# Fitting a minibinder to a charged helix on an Rrf2 regulator

How do you grip a small greasy patch surrounded by positive charge? At this site, valine, methionine and threonine lie along a helix among arginines and a lysine. A binder has to cover the nonpolar surface while leaving those charges access to water or a partner.

Our target is an Rrf2 family transcriptional regulator from Pseudomonadota: MLDIRFPTAMQMVLCIAKADSEGRRCTSKILADGLDANPSFVRKMMVPLTRDGIIVSTLGRCGTTRLGRPADQITLCDIYTSVIEDKPLMAGRPDVPALCVVSANACWYFKQLAKEAEQASLDVLARRTVADALREIMQRNEVHPDQRCAS

We start from this helical minibinder of 63 residues: NLLAEWLAAAQRMAEGARGNPEARRRARQVLALIIEYVEEEEEDEETARYYSARFRRLLRALQ

Computed backbone of the complex, before any changes:
Amino acid sequence: MLDIRFPTAMQMVLCIAKADSEGRRCTSKILADGLDANPSFVRKMMVPLTRDGIIVSTLGRCGTTRLGRPADQITLCDIYTSVIEDKPLMAGRPDVPALCVVSANACWYFKQLAKEAEQASLDVLARRTVADALREIMQRNEVHPDQRCAS
Amino acid sequence: NLLAEWLAAAQRMAEGARGNPEARRRARQVLALIIEYVEEEEEDEETARYYSARFRRLLRALQ
């Protein structure tokens, strides 16, 4: 089952960052329409992002959303950890009987391996800010204006 | 259950916000978003009423 929480939240924050740079503000409806995403799902993601200071929202009929801090001070890792709520990237097998030396130690070994893989993924995300990502996206759009997922 | 997890988190956030104006302001914004979500999106009226009342109590305590 695909978990789209991180890519959706990342796109939300990037859209907000772009609007901020252009002097425009976003509502949750504008974000959902621009993302072609369920408004309820967008609102659900706004909760952790606001909690963690990534975005700031005002409520009411004309409520808007802005970045909670400068785009070069928000890493993609900040967004990931905000909305994923730390479910493990890879789950181990529970209740495995200790029938042999492999079975007896497999849970421990898998947990160490999963932890290393997860940390490597988070390190990749931590090296990029929202400002970096927006810059790369805008540069690609200049070279490949057809906006295809792959070339 | 999402609402139960959010209630537990909101309770911790409200307690951690004591004596910190910026943390209190952020907690109020989060609670307002949650209340709006619950009242507009939760289909079961009894569940919505139950959780909305609890989130609103926390919000009042932060004022």

Nothing here is measured; every structure and outcome is a computational prediction. Each step mutates the working design, the best so far, and is judged against it. Mutations carry forward only when the variant comes out ahead.

## Step 1: V30Q and I34W

We begin on the binder's second helix, where Val30 rests against target Thr50 and Arg51, and Ile34 against target Val47. Predicted binding after V30Q and I34W is far weaker. No reliable pose emerges, and we keep the starting design. Glutamine's polarity or tryptophan's bulk could be responsible.

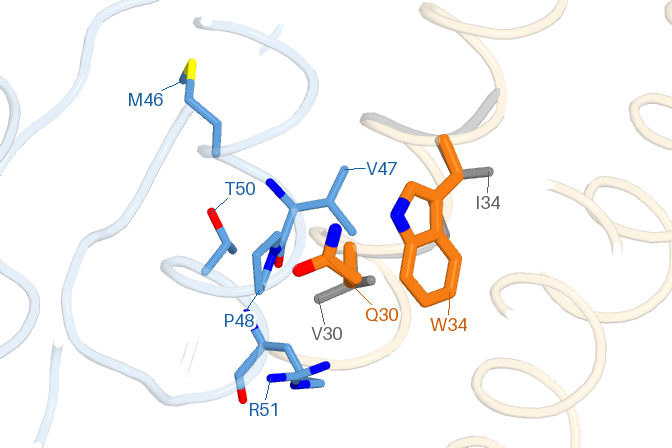
V30Q and I34W overlaid on the earlier pose near target Val47, Thr50 and Arg51, with old side chains gray, new ones orange and target residues blue. Only one of the repeated predictions is pictured each time, with dashes for its possible hydrogen bonds; the text goes by what most predictions agree on, which may be fewer bonds.

## Step 2: V30I

Now we add just one carbon to Val30, beside target Thr50 and Arg51. The V30I variant is predicted to bind far less avidly than the working design. It cannot be placed with confidence, which suggests that this spot has little spare room.

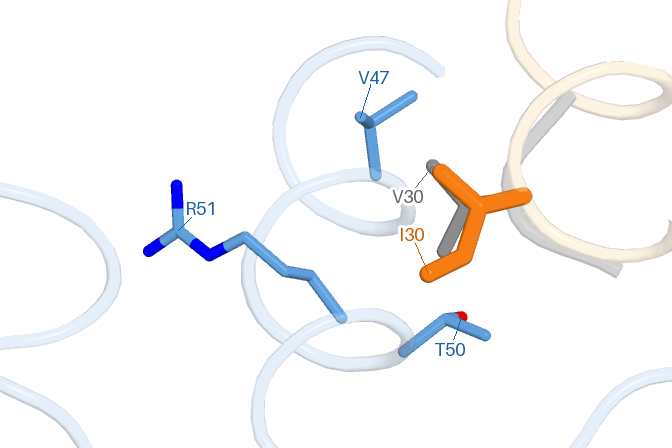
V30I beside target Val47, Thr50 and Arg51.

## Step 3: W6M, Y37W and E40W

Trp6, on the first helix, touches target Lys44 and Val47. Tyr37 shares that lysine, and Glu40 pairs with target Arg43. The prediction flags these mutations for a possible large affinity loss. The pose becomes uncertain, and we cannot separate altered packing from lost charge.

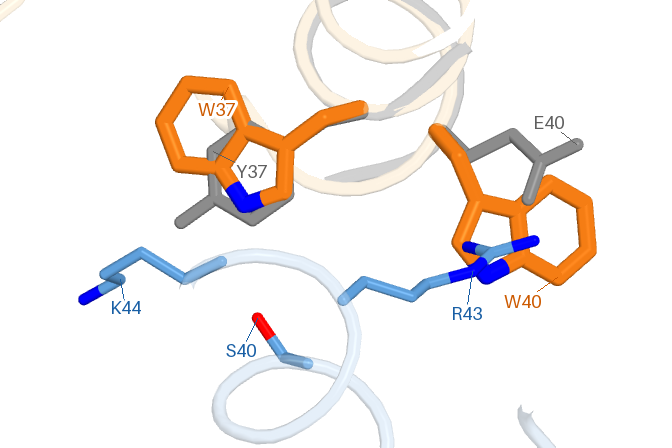
E40W and Y37W overlaid on the earlier pose near target Ser40, Arg43 and Lys44.

## Step 4: E36D and Y37L

Glu36 only grazes target Arg43, while Tyr37 leans on target Lys44. Computed binding after E36D and Y37L is about the same. Asp36 forms a salt bridge with the arginine, and Leu37 touches both target residues. Gains and losses may cancel, and neither mutation is kept.

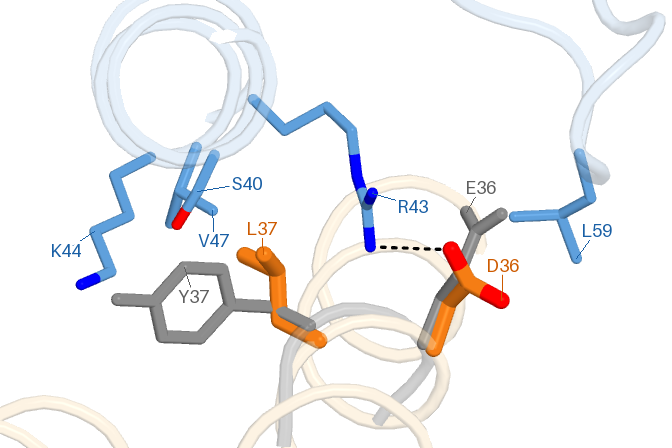
Y37L and E36D beside target Arg43 and Lys44.

## Step 5: R26M and E41K

Arg26 lies against target Arg51, and Glu41 touches target Ser40 while pairing with target Arg43. This variant is expected to bind much less tightly than the working design. No dependable pose remains. Lysine facing arginine plausibly causes repulsion, though R26M may contribute.

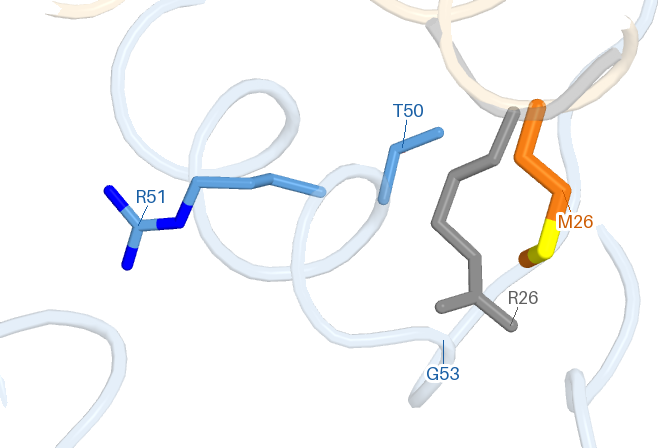
R26M overlaid on the earlier pose near target Thr50, Arg51 and Gly53.

## Step 6: E41L

Here Glu41 alone changes, next to target Ser40 and Arg43. E41L draws a flag for a possible loss of predicted affinity. The new contacts are uncertain, but leucine cannot form a salt bridge, so the acid probably matters.

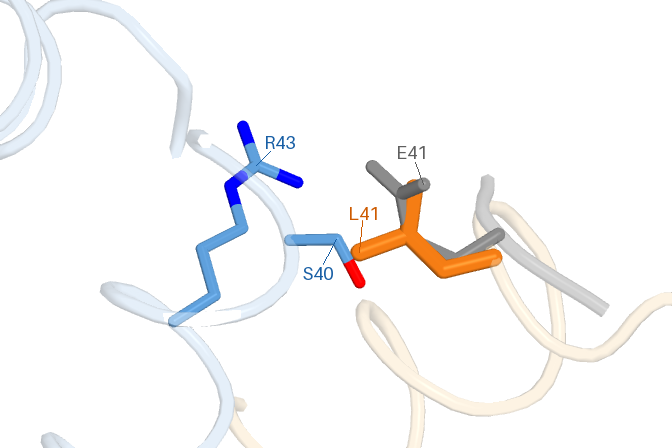
E41L beside target Ser40 and Arg43.

## Step 7: L33W and Y37H

Leu33 nestles among target Met46, Val47 and Thr50, and Tyr37 meets target Lys44. Modelled binding after both mutations is far weaker. The binder has no convincing placement. Tryptophan may overfill the patch, although histidine's share is unknown.

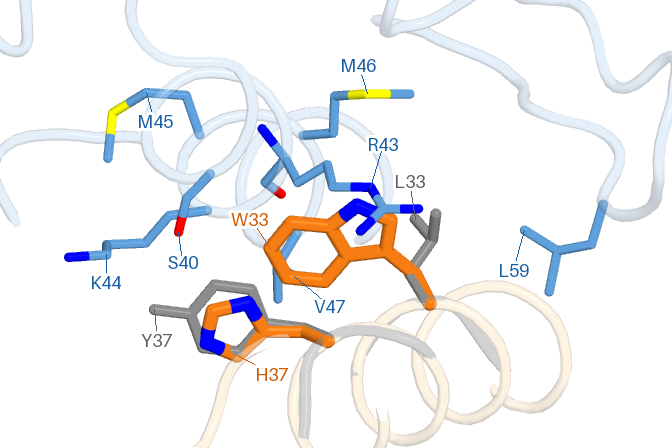
L33W and Y37H overlaid on the earlier pose near target Lys44, Met46 and Val47.

## Step 8: I34M

Ile34, against target Val47, becomes an unbranched methionine. The I34M variant is predicted to bind more avidly than the working design, so we carry it forward. Met34 touches the same valine, and binder Glu5 now sits near the like charge of target Glu85. Neither explains the gain; perhaps a flexible chain fits the valine more comfortably.

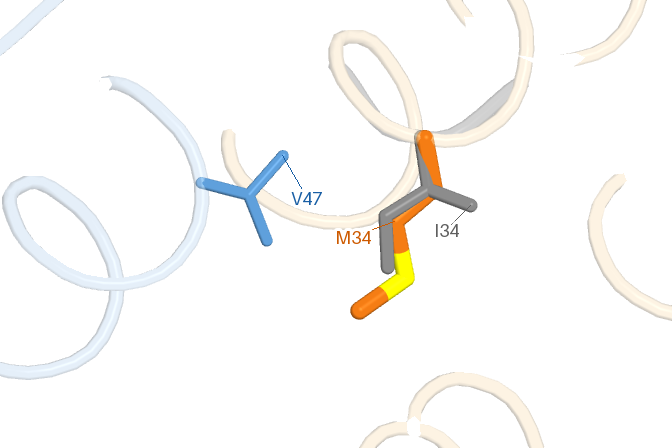
I34M beside target Val47.

## Step 9: V30A and L33Q

Between them, Val30 and Leu33 cover target Met46, Val47, Thr50 and Arg51. The flag on V30A and L33Q is a possible large loss of computed affinity. We get no trustworthy pose. Shrinking one side chain and making the other polar probably strips away nonpolar packing.

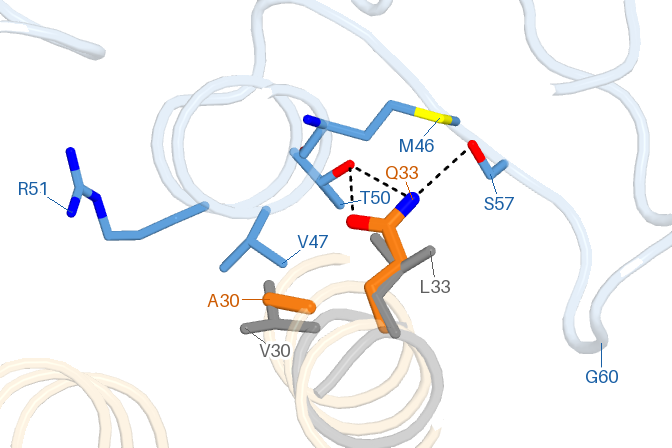
L33Q and V30A beside target Met46, Val47, Thr50 and Arg51.

## Step 10: R26E and E40K

Arg26 touches target Arg51, and in the working design Glu40 now pairs with target Arg61. Predicted binding after these two charge reversals is far weaker. The pose is unresolved. Lys40 may repel nearby target arginines, but neither mutation is tested alone.

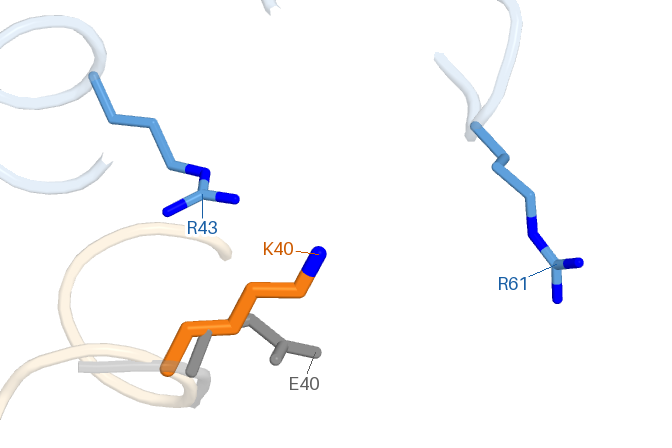
E40K beside target Arg43 and Arg61.

## Step 11: R26Q and E41L

Arg26 meets target Arg51, while Glu41 pairs with target Arg43 and now hydrogen-bonds to target Ser40. This variant is expected to bind far less avidly than the working design. Its placement is unreliable. The result agrees with E41L alone, and R26Q may add to the cost.

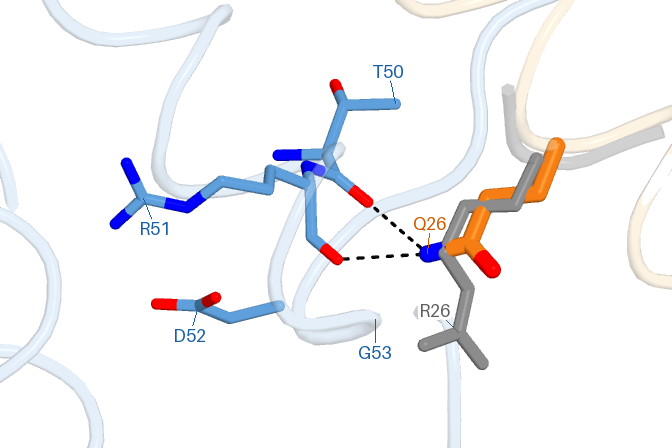
R26Q beside target Thr50, Arg51 and Asp52.

## Step 12: R26K, Q29G and L33F

Arg26 contacts target Arg51, Gln29 brushes target Thr50, Val56 and Ser57, and Leu33 covers the nonpolar patch. The trio is flagged for a possible steep drop in modelled affinity. No clear pose appears. Phenylalanine might crowd the patch, or glycine might loosen the binder's helix.

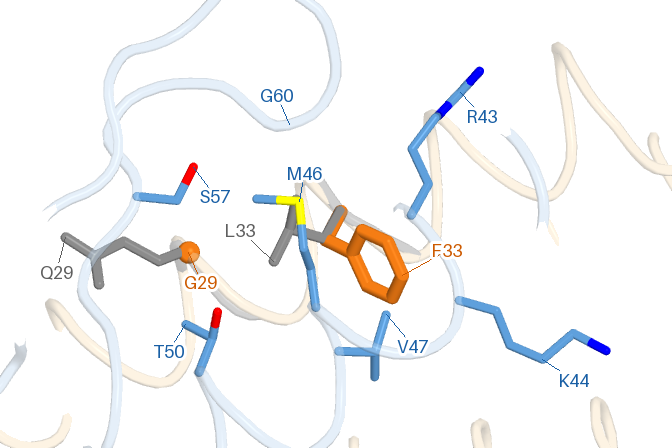
L33F and Q29G overlaid on the earlier pose near target Met46, Val47, Thr50 and Ser57.

## Step 13: M34L, E36D and E41D

Met34 touches target Val47, and Glu41 holds target Ser40 and Arg43. Glu36 now lies against target Gly60 and hydrogen-bonds to the backbone of target Arg61. Computed binding after these mutations is weaker. Leu34 still meets the valine, Asp36 only skims target Arg43, and Asp41 keeps the salt bridge without the hydrogen bond. Shorter acids may reach less well here, or losing methionine may be the cost.

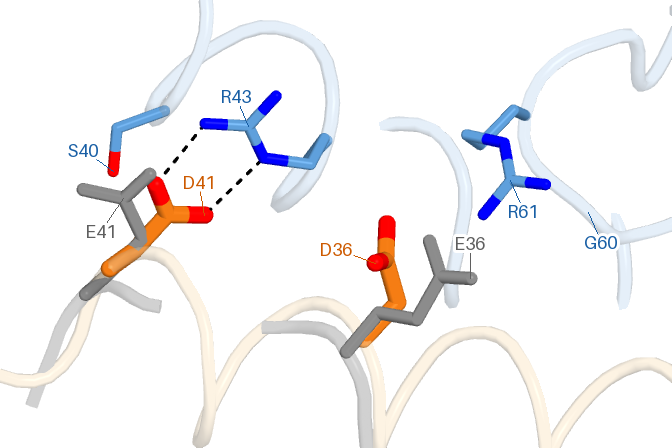
E41D and E36D beside target Ser40, Arg43, Gly60 and Arg61.

## Step 14: M34L and Y37F

Met34 sits on target Val47 and Tyr37 on target Lys44. The variant is predicted to bind far less avidly than the working design. With no credible pose, contacts cannot explain why such conservative mutations cost so much.

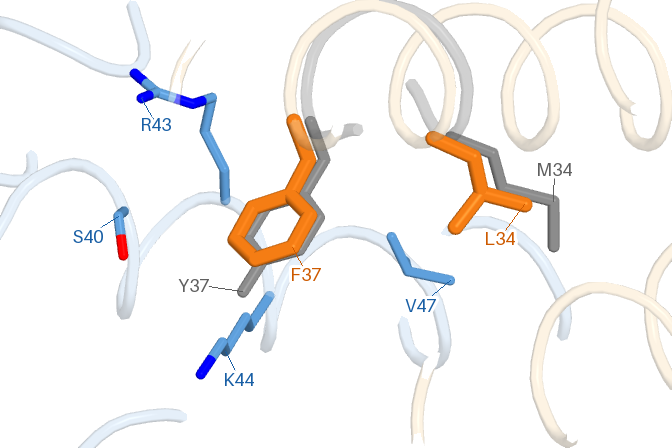
Y37F and M34L beside target Ser40, Lys44 and Val47.

## Step 15: Q29S and E41H

Gln29 lightly touches target Thr50, Val56 and Ser57, while Glu41 engages target Ser40 and Arg43. The flag here is a possible loss of predicted affinity. Ser29 gains a hydrogen bond to the backbone of target Ser57, and both His41 and Tyr37 touch target Ser40. Losing Glu41's salt bridge and hydrogen bond probably outweighs the additions.

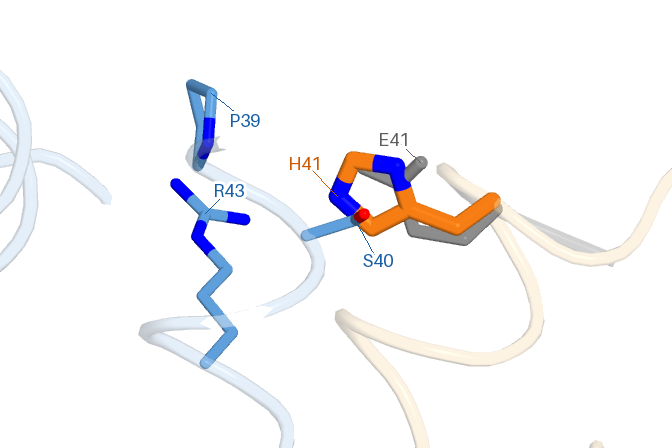
E41H beside target Pro39, Ser40 and Arg43.

## Step 16: L33Y and E36M

Leu33 occupies the nonpolar patch, and Glu36 reaches the target loop at Gly60 and Arg61. Predicted binding after L33Y and E36M is much weaker. The pose is again doubtful. Aromatic bulk is a suspect, as is removing an acid near arginines.

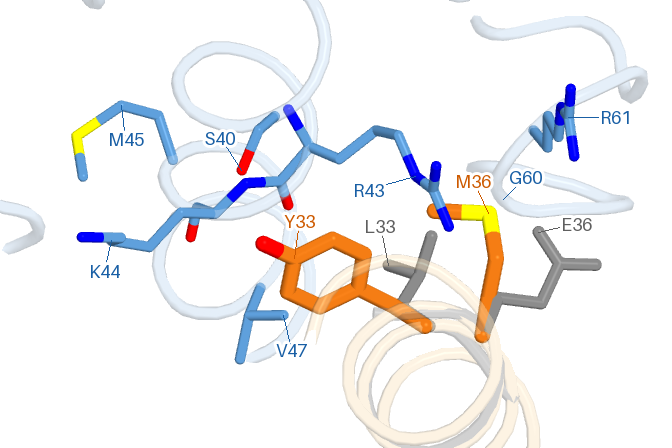
L33Y and E36M overlaid on the earlier pose near target Arg43, Val47, Gly60 and Arg61.

## Step 17: L33Y and M34L

Leu33 and Met34 both press against target Val47. This variant is expected to bind far less tightly than the working design. It finds no reliable placement. Both mutations may disturb the fit around that valine, but neither is isolated.

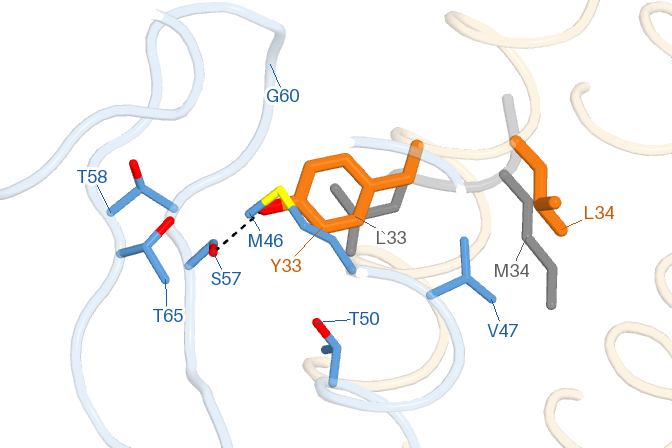
L33Y and M34L beside target Met46, Val47 and Thr50.

## Step 18: E15A and E36D

Glu15, on the first helix, has no lasting target contact, while Glu36 meets target Gly60 and Arg61. The pair is flagged for a possible gain in computed affinity, and both join the working design. Ala15 makes no steady contact either. Asp36 trades the backbone hydrogen bond for a salt bridge to target Arg43, still touching target Arg61. That bridge may help, but E36D brings no gain in its earlier combinations, and alanine's preference for helices could also matter.

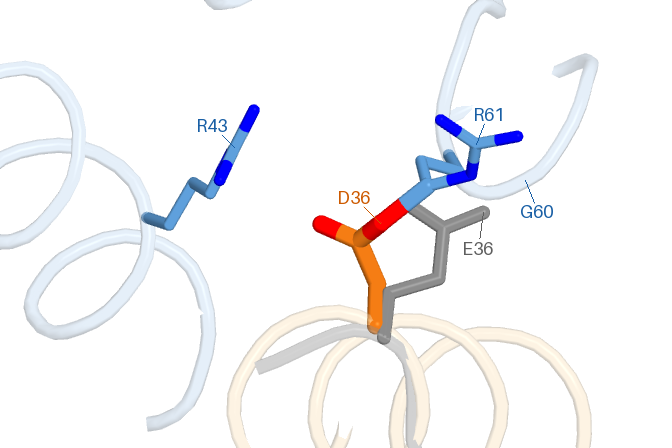
E36D beside target Arg43, Gly60 and Arg61.

## Step 19: L3Y, A48R and A61G

Binder Leu3, on the first helix, and Ala48 and Ala61, on the third, make no consistent target contact. Modelled binding after these mutations is stronger, and we keep all three. The new residues also lack steady contacts. Elsewhere, Tyr37 picks up target Ser40, while Glu41 loses its hydrogen bond to that serine. These shifts do not clearly explain the gain.

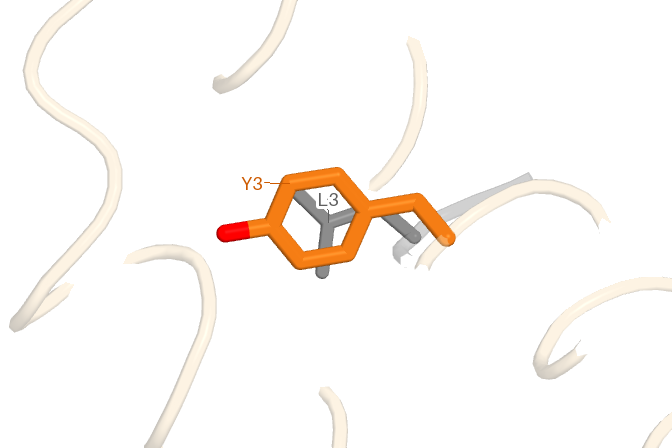
L3Y, with no target residue near enough to draw.

## What this target wants

The best design overall carries L3Y, E15A, I34M, E36D, A48R and A61G: NLYAEWLAAAQRMAAGARGNPEARRRARQVLALMIDYVEEEEEDEETRRYYSARFRRLLRGLQ

It has a confidently modelled interface and is predicted to bind far better than the start.

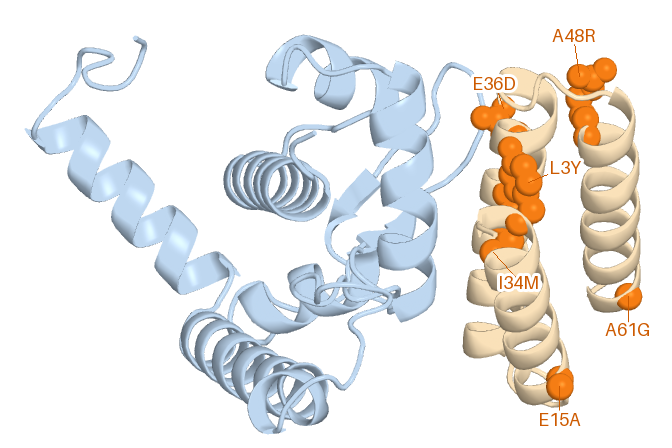
The final complex, with the target pale blue, the binder pale orange and side chains that differ from the start as orange spheres.

The predictions favor a closely fitted aliphatic core on the binder's second helix: Val30 against target Thr50 and Arg51, Leu33 among target Met46, Val47, Thr50 and Leu59, and Met34 on target Val47. Only that methionine has a gain shown in isolation. Binder Leu2, Trp6, Met13, Arg26 and Ala32 surround this core, and Tyr37 spans target Ser40, Arg43 and Lys44. Leucine is tolerated in that tyrosine's place alongside E36D.

At the rim, the predictions favor acids facing target Arg43, with Glu41 best supported and Asp36 a plausible partner. They disfavor enlarging Val30 or removing the charge of Glu41. On the evidence of combined mutations only, they also disfavor aromatic or polar residues at binder position 33, replacing Arg26, and putting lysines opposite the target's arginines.